# Editing a minibinder against cystatin-B

The target was cystatin-B from Acanthomorphata.

Target sequence: MANSEMMCGGFGGHKPANEEVQQLCDKVKASVENEKNTTYEVFRAVTYRSQVVAGTNFDIKVHVGGEDHIEIRVFRPLPCHNKEVELTAVDGQKVSSKPILGVPELPQLLLE

Starting binder sequence: EMYKTEEELYEALKNGKVKVLKDYDEDYGDYYALAIYDENNPDMPWGAGYIYAKEAKGMSEDEIIKELVKRALKNLN

All structures were computer models, and every effect on binding was predicted from them rather than measured.

## Trial 1: K22L

In the starting binder, the first parent sequence, K22 lay on strand 1 and grazed target G10. With leucine there, the modelled interface deteriorated. L22 rested against target C8, but binder A35 lost target V52, and binder D43 lost its bonds to target K15 and Y48. The local gain probably did not repay these losses.

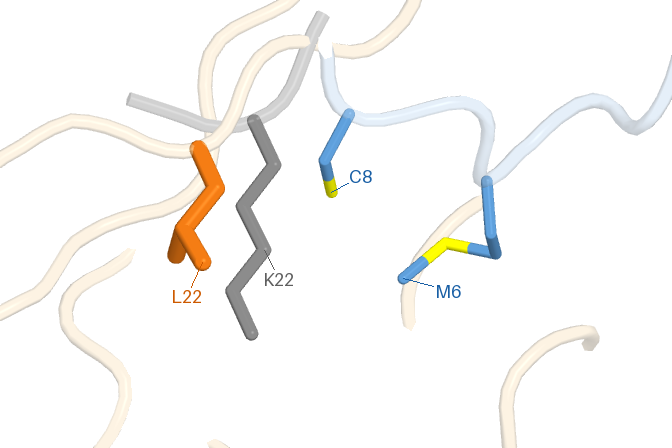
K22L near target M6 and C8, with the old side chain gray, the new one orange and target residues blue. Throughout, dashed lines are the polar contacts of just the one model drawn; some don't hold up in repeat predictions, and the text doesn't count them.

## Trial 2: D43Y

The binder's loop residue D43 formed a salt bridge with target K15 and a backbone hydrogen bond to target Y48. The modelled interface deteriorated after this edit. Tyrosine only brushed target K15, Y48 and S50, suggesting that a neutral ring could not replace the charge pair.

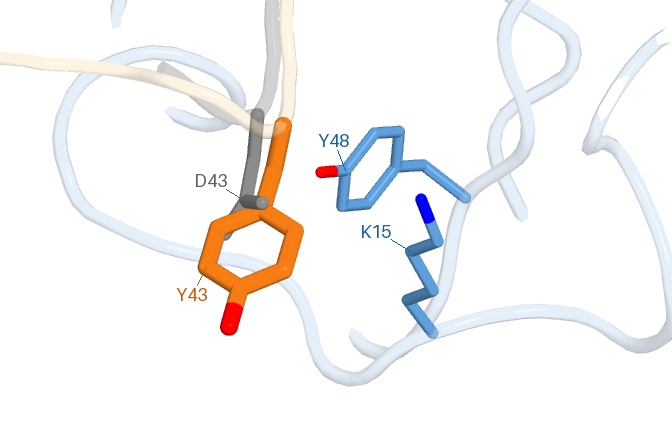
D43Y beside target K15 and Y48.

## Trial 3: Y52L

Y52, on binder strand 3, lightly touched target P107 and Q108. Leucine improved the modelled interface, and Y52L entered the parent sequence. The binder shifted: L52 only grazed target L101, but binder D25, Y28 and Y31 now packed against that residue. Removing the bulky ring may have allowed this repositioning.

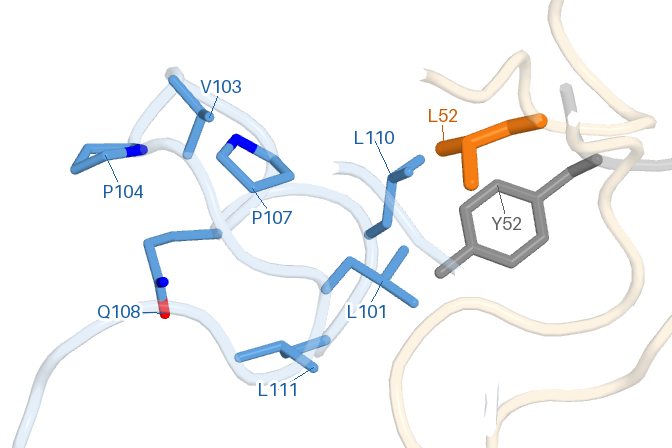
Y52L with target L101, P107 and Q108.

## Trial 4: E26Y, Y50Q and L52M

Binder loop residue E26 had no stable partner. On strand 3, Y50 lay against target V53, A54 and L101, and binder L52 grazed the last of these. The modelled interface deteriorated sharply.

Y26 remained free, while Q50 hydrogen-bonded to the backbone of target V53 but lost A54, and M52 packed against target L101. Binder A33 and A35 lost target V52. Removing the aromatic surface at position 50 was a plausible cause, though not an isolated one.

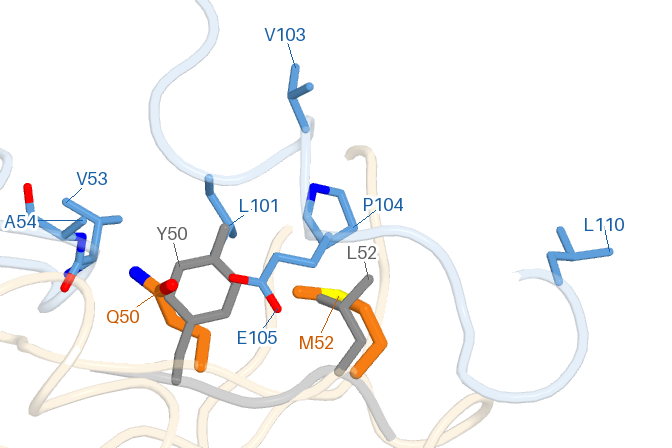
Y50Q and L52M near target V53, A54 and L101.

## Trial 5: V18A

V18, on binder strand 1, made no lasting target contact. Alanine left the modelled interface essentially unchanged and was not kept. It made no lasting contact either, so this side chain probably mattered little to the interface.

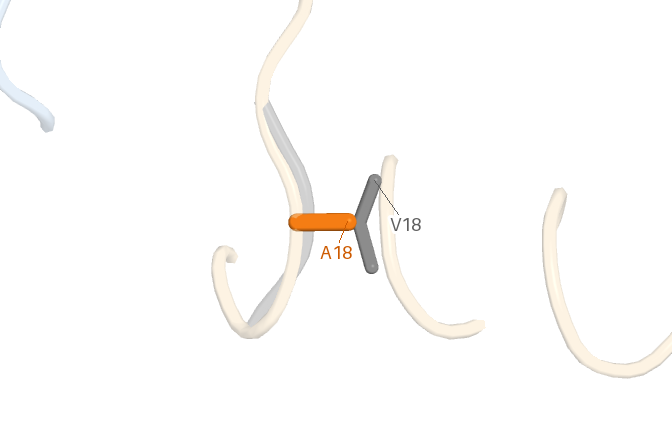
V18A, with the old binder laid onto the new pose and no target residue close enough to draw.

## Trial 6: D25N, D43Q and M44E

D25, on binder strand 1, hydrogen-bonded to target Q51 and touched L101. In the binder's loop, D43 paired with target K15, and M44 nestled among target E20, V21, Y48 and F58. A large deterioration of the modelled interface followed.

The binder shifted. N25 kept its hydrogen bond, Q43 lost the salt bridge, and E44 bonded to target K15, Y48 and S50, leaving V21 and F58. A carboxylate probably suited methionine's largely nonpolar site poorly, although the other edits may have contributed.

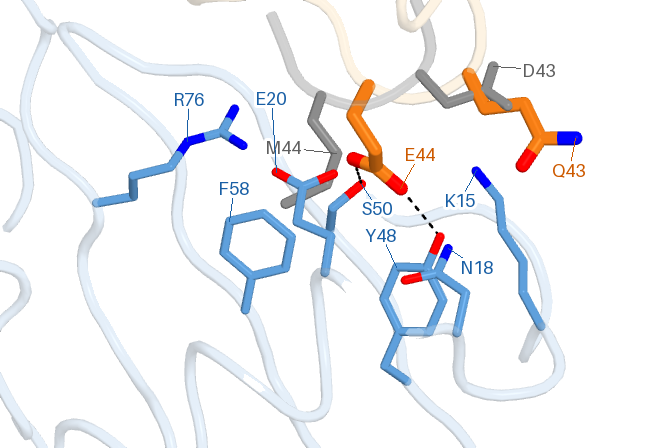
M44E and D43Q with target K15, E20, Y48, S50 and F58.

## Trial 7: W46Y, L52K and N75A

On binder strand 3, W46 lay against target R76, L78 and P79, and L52 brushed target L101. The backbone of N75, in binder helix 2, bonded to target H81. The modelled interface deteriorated severely. The binder could not be placed reliably, so no contacts identified the responsible edit.

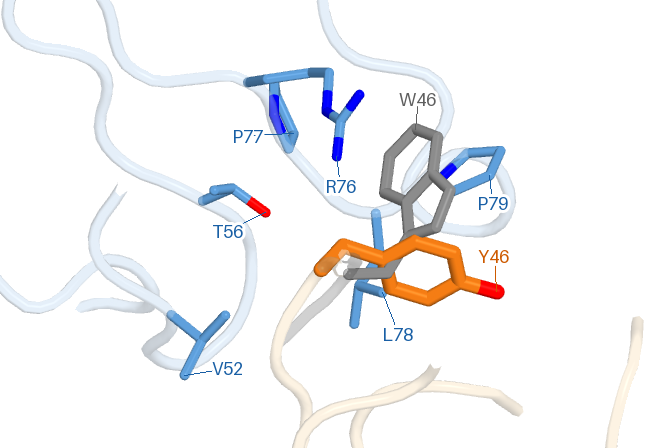
W46Y laid onto the earlier pose, near target R76, L78 and P79.

## Trial 8: E1S, K54E and N75L

In the binder's loops, E1 grazed target P79 and K54 had no stable partner, while helical N75 bonded to target H81. Together the edits improved the modelled interface, and all joined the parent sequence.

L75 retained the backbone bond and added packing against target A54, while binder A48 gained a backbone bond with target V53. S1 and E54 made no lasting contacts. The added nonpolar packing was a likely explanation, but the charge changes could also have helped.

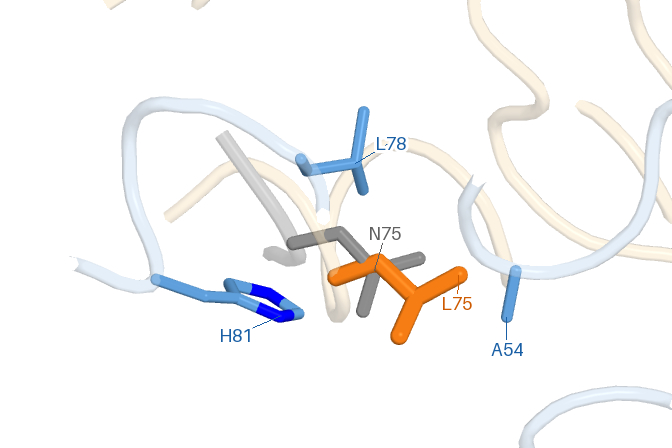
N75L beside target A54, L78 and H81.

## Trial 9: G16A, V20T and L21A

Binder loop residue G16 had no stable partner. On strand 1, V20 skimmed target M6 and M7, and L21 skimmed target M6, C8 and V52. The modelled interface improved, so all three edits were carried forward.

A16 stayed free. T20 packed against target M6 and paired backbones with M7, while A21 settled against target M7, G10 and F11. Binder A33 and A35 also reached target F11. A smaller residue 21 may have let the target's N-terminal segment lie closer, though no edit was tested alone.

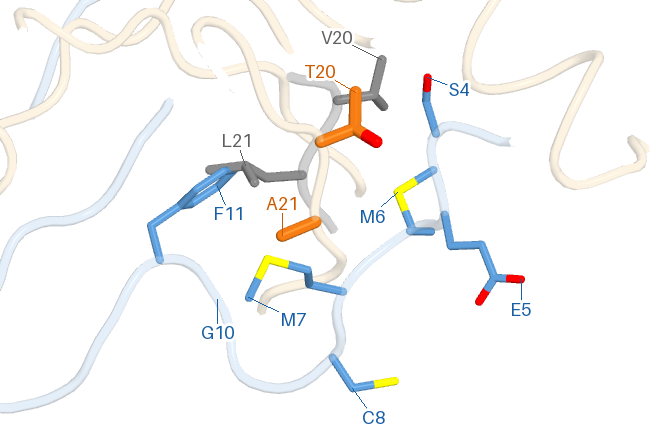
L21A and V20T with target M6, M7, G10 and F11.

## Trial 10: A35V, G47A and L75A

A35, on binder strand 2, touched target F11 and V52. The backbone of G47, on strand 3, bonded to target G55 and T56, and binder L75 contacted target A54 and H81. These edits made the modelled interface deteriorate greatly, leaving no dependable binding arrangement. Crowding at 35 or 47 and lost packing at 75 were all possible causes.

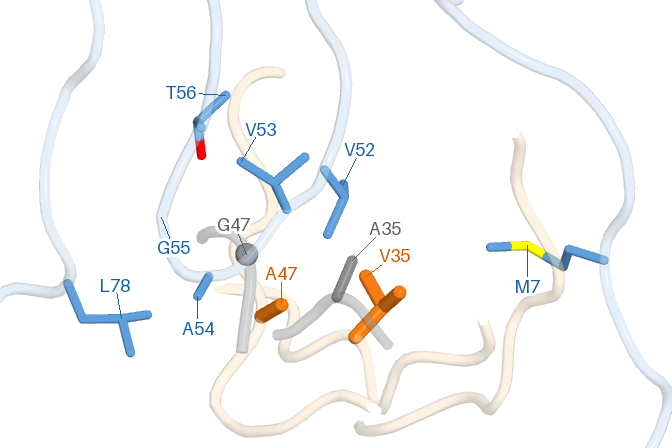
G47A and A35V near target V52, G55 and T56.

## Trial 11: G49P

G49, on binder strand 3, shared a backbone hydrogen bond with target V53. With proline, the modelled interface deteriorated severely, and no reliable complex emerged. Proline lacks an amide hydrogen and restricts the backbone, so it probably disrupted the strand's pairing.

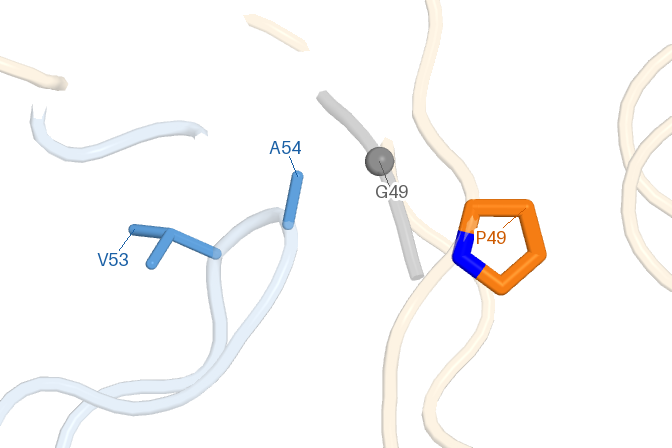
G49P beside target V53 and A54.

## Trial 12: L75S

Binder L75 packed against target A54 and bonded through its backbone to target H81. Serine brought a large deterioration of the modelled interface, and the binder's placement became uncertain. Asparagine had been tolerated earlier, so lost side-chain bulk seemed a better explanation than polarity alone.

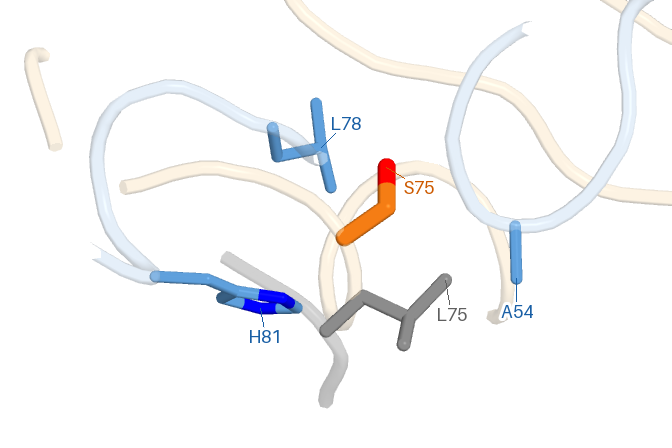
L75S laid onto the earlier pose, near target A54, L78 and H81.

## Trial 13: A35V

The methyl group of binder A35 met target F11 and V52. The modelled interface deteriorated sharply with valine alone. V35 kept target V52 but lost F11, and binder T20 lost target M6 and M7. The branched side chain probably wedged the N-terminal segment away.

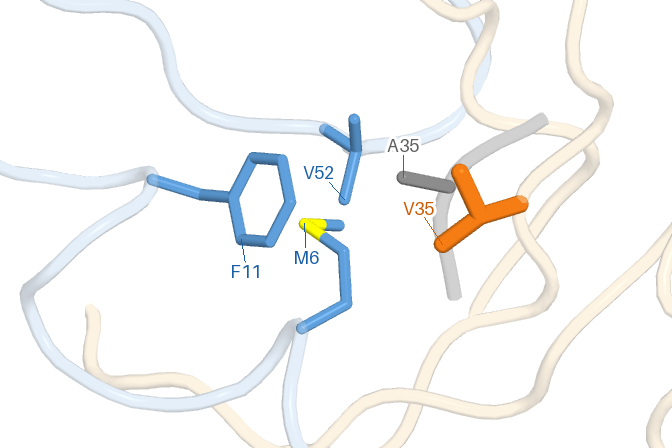
A35V with target M6, F11 and V52.

## Trial 14: A35G

This edit removed the methyl group with which binder A35 touched target F11 and V52. The modelled interface held about level, and the parent sequence kept alanine. Glycine only brushed those residues, while binder P45 gained packing against target V52. The site apparently tolerated a gap better than extra bulk.

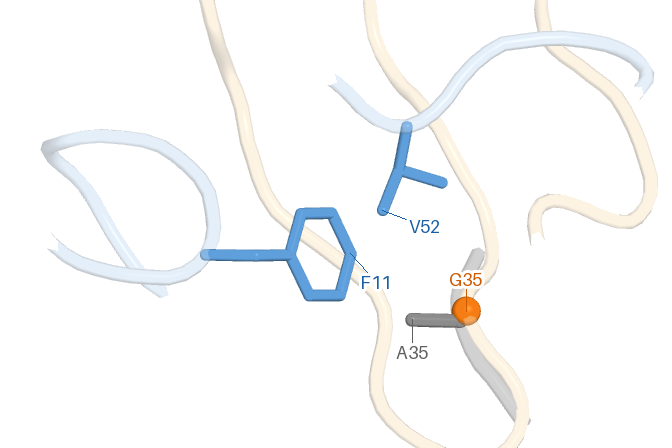
A35G beside target F11 and V52.

## Trial 15: Y31W, Y32F and E61R

On binder strand 2, Y31 hydrogen-bonded to target Q51 and the V52 backbone, and Y32 touched target M6. E61, in binder helix 2, bonded to the backbone of target M6. The modelled interface deteriorated greatly.

W31 packed against target Q51, V53 and L101 but lost the Q51 bond. F32 kept target M6, whereas R61 moved to target E5, and binder T20 and A21 lost contacts with target M7. Lost hydrogen bonds may have outweighed the new packing, but the edits' effects could not be separated.

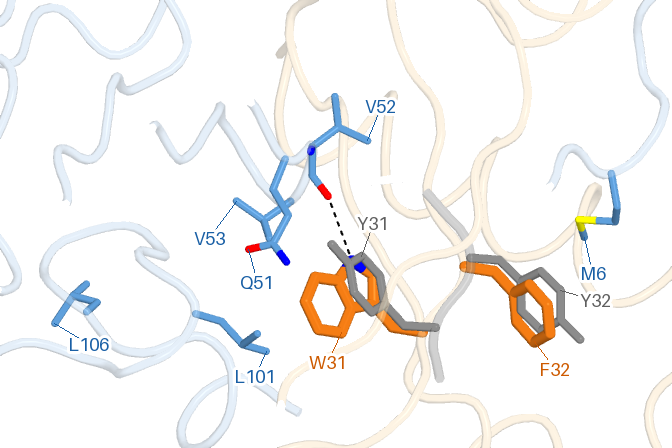
Y31W and Y32F near target M6, Q51, V52 and L101.

## Trial 16: L13Y, K22L and Y32F

L13, in binder helix 1, grazed target S4. Binder K22 paired backbones with target M7 and G10, and Y32 touched target M6. In combination, the edits caused the modelled interface to deteriorate steeply.

Y13 and F32 kept similar contacts, but L22 lost the backbone bonds, and binder A21 lost target G10 and F11. Given trial 1, K22L was the likeliest cause, perhaps by altering how the strand lay.

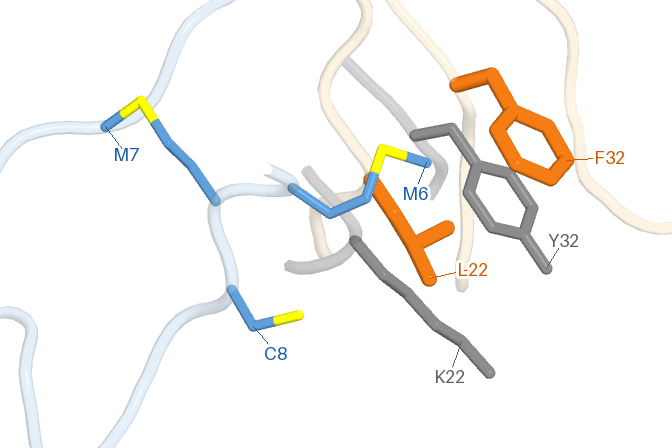
K22L and Y32F with target M6, M7 and C8.

## Trial 17: N41K

Binder loop residue N41 lightly touched target N18 and E20. Lysine made little difference to the modelled interface and was not retained. It formed a salt bridge with target E20, but the cost of displacing water and ordering a flexible side chain may have offset the gain.

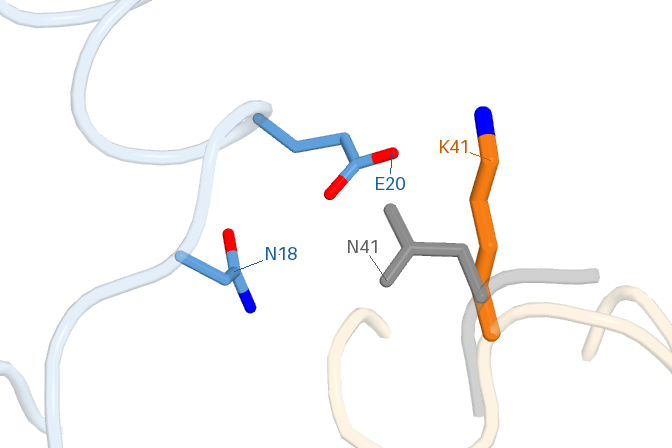
N41K beside target N18 and E20.

## Trial 18: G47S

Binder G47 bonded through its backbone to target G55 and T56. On substitution with serine, the modelled interface deteriorated severely, with no trustworthy placement. The close backbone approach probably left no room for a side chain, consistent with the trial that included G47A.

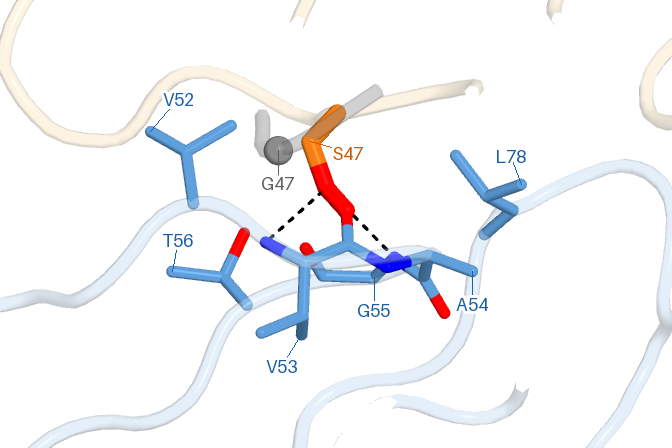
G47S near target V52, G55, T56 and L78.

## The final design and the target's preferences

The best design came from trial 9 and carried E1S, G16A, V20T, L21A, Y52L, K54E and N75L. Its modelled interface was confidently predicted and greatly improved over the start.

Final binder sequence: SMYKTEEELYEALKNAKVKTAKDYDEDYGDYYALAIYDENNPDMPWGAGYILAEEAKGMSEDEIIKELVKRALKLLN

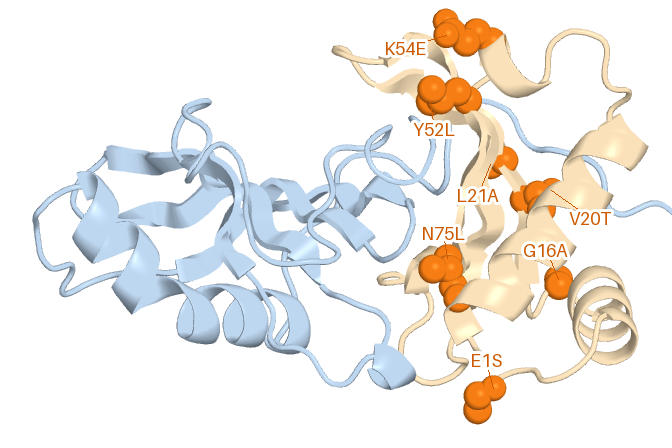
The final complex, with the target pale blue, the binder pale orange and side chains that differ from the start as orange spheres.

The predictions favored close backbone pairing in two places. Binder residues 47 to 49 ran along target V53 to T56, with glycine preferred at 47 and 49. Binder T20, A21 and K22 followed the target's N-terminal segment from M6 to F11, supported by alanine or glycine at binder position 35, opposite target F11 and V52.

Around these backbones, the favored designs used large nonpolar side chains: M44 against target V21, Y48 and F58, W46 against target L78 and P79, Y50 against target V53, and L75 against target A54. Leucine was preferred to tyrosine at binder position 52. Polar anchors came from acidic D43, facing target K15, and Y31, facing target Q51. The evidence for binder positions 20, 21, 31, 44, 46 and 50 rested only on contacts and combined edits.

In the binder, the predictions argued against adding a side chain at 47, proline at 49, valine at 35, serine at 75, leucine at 22 and trading the charge at 43 for an aromatic ring.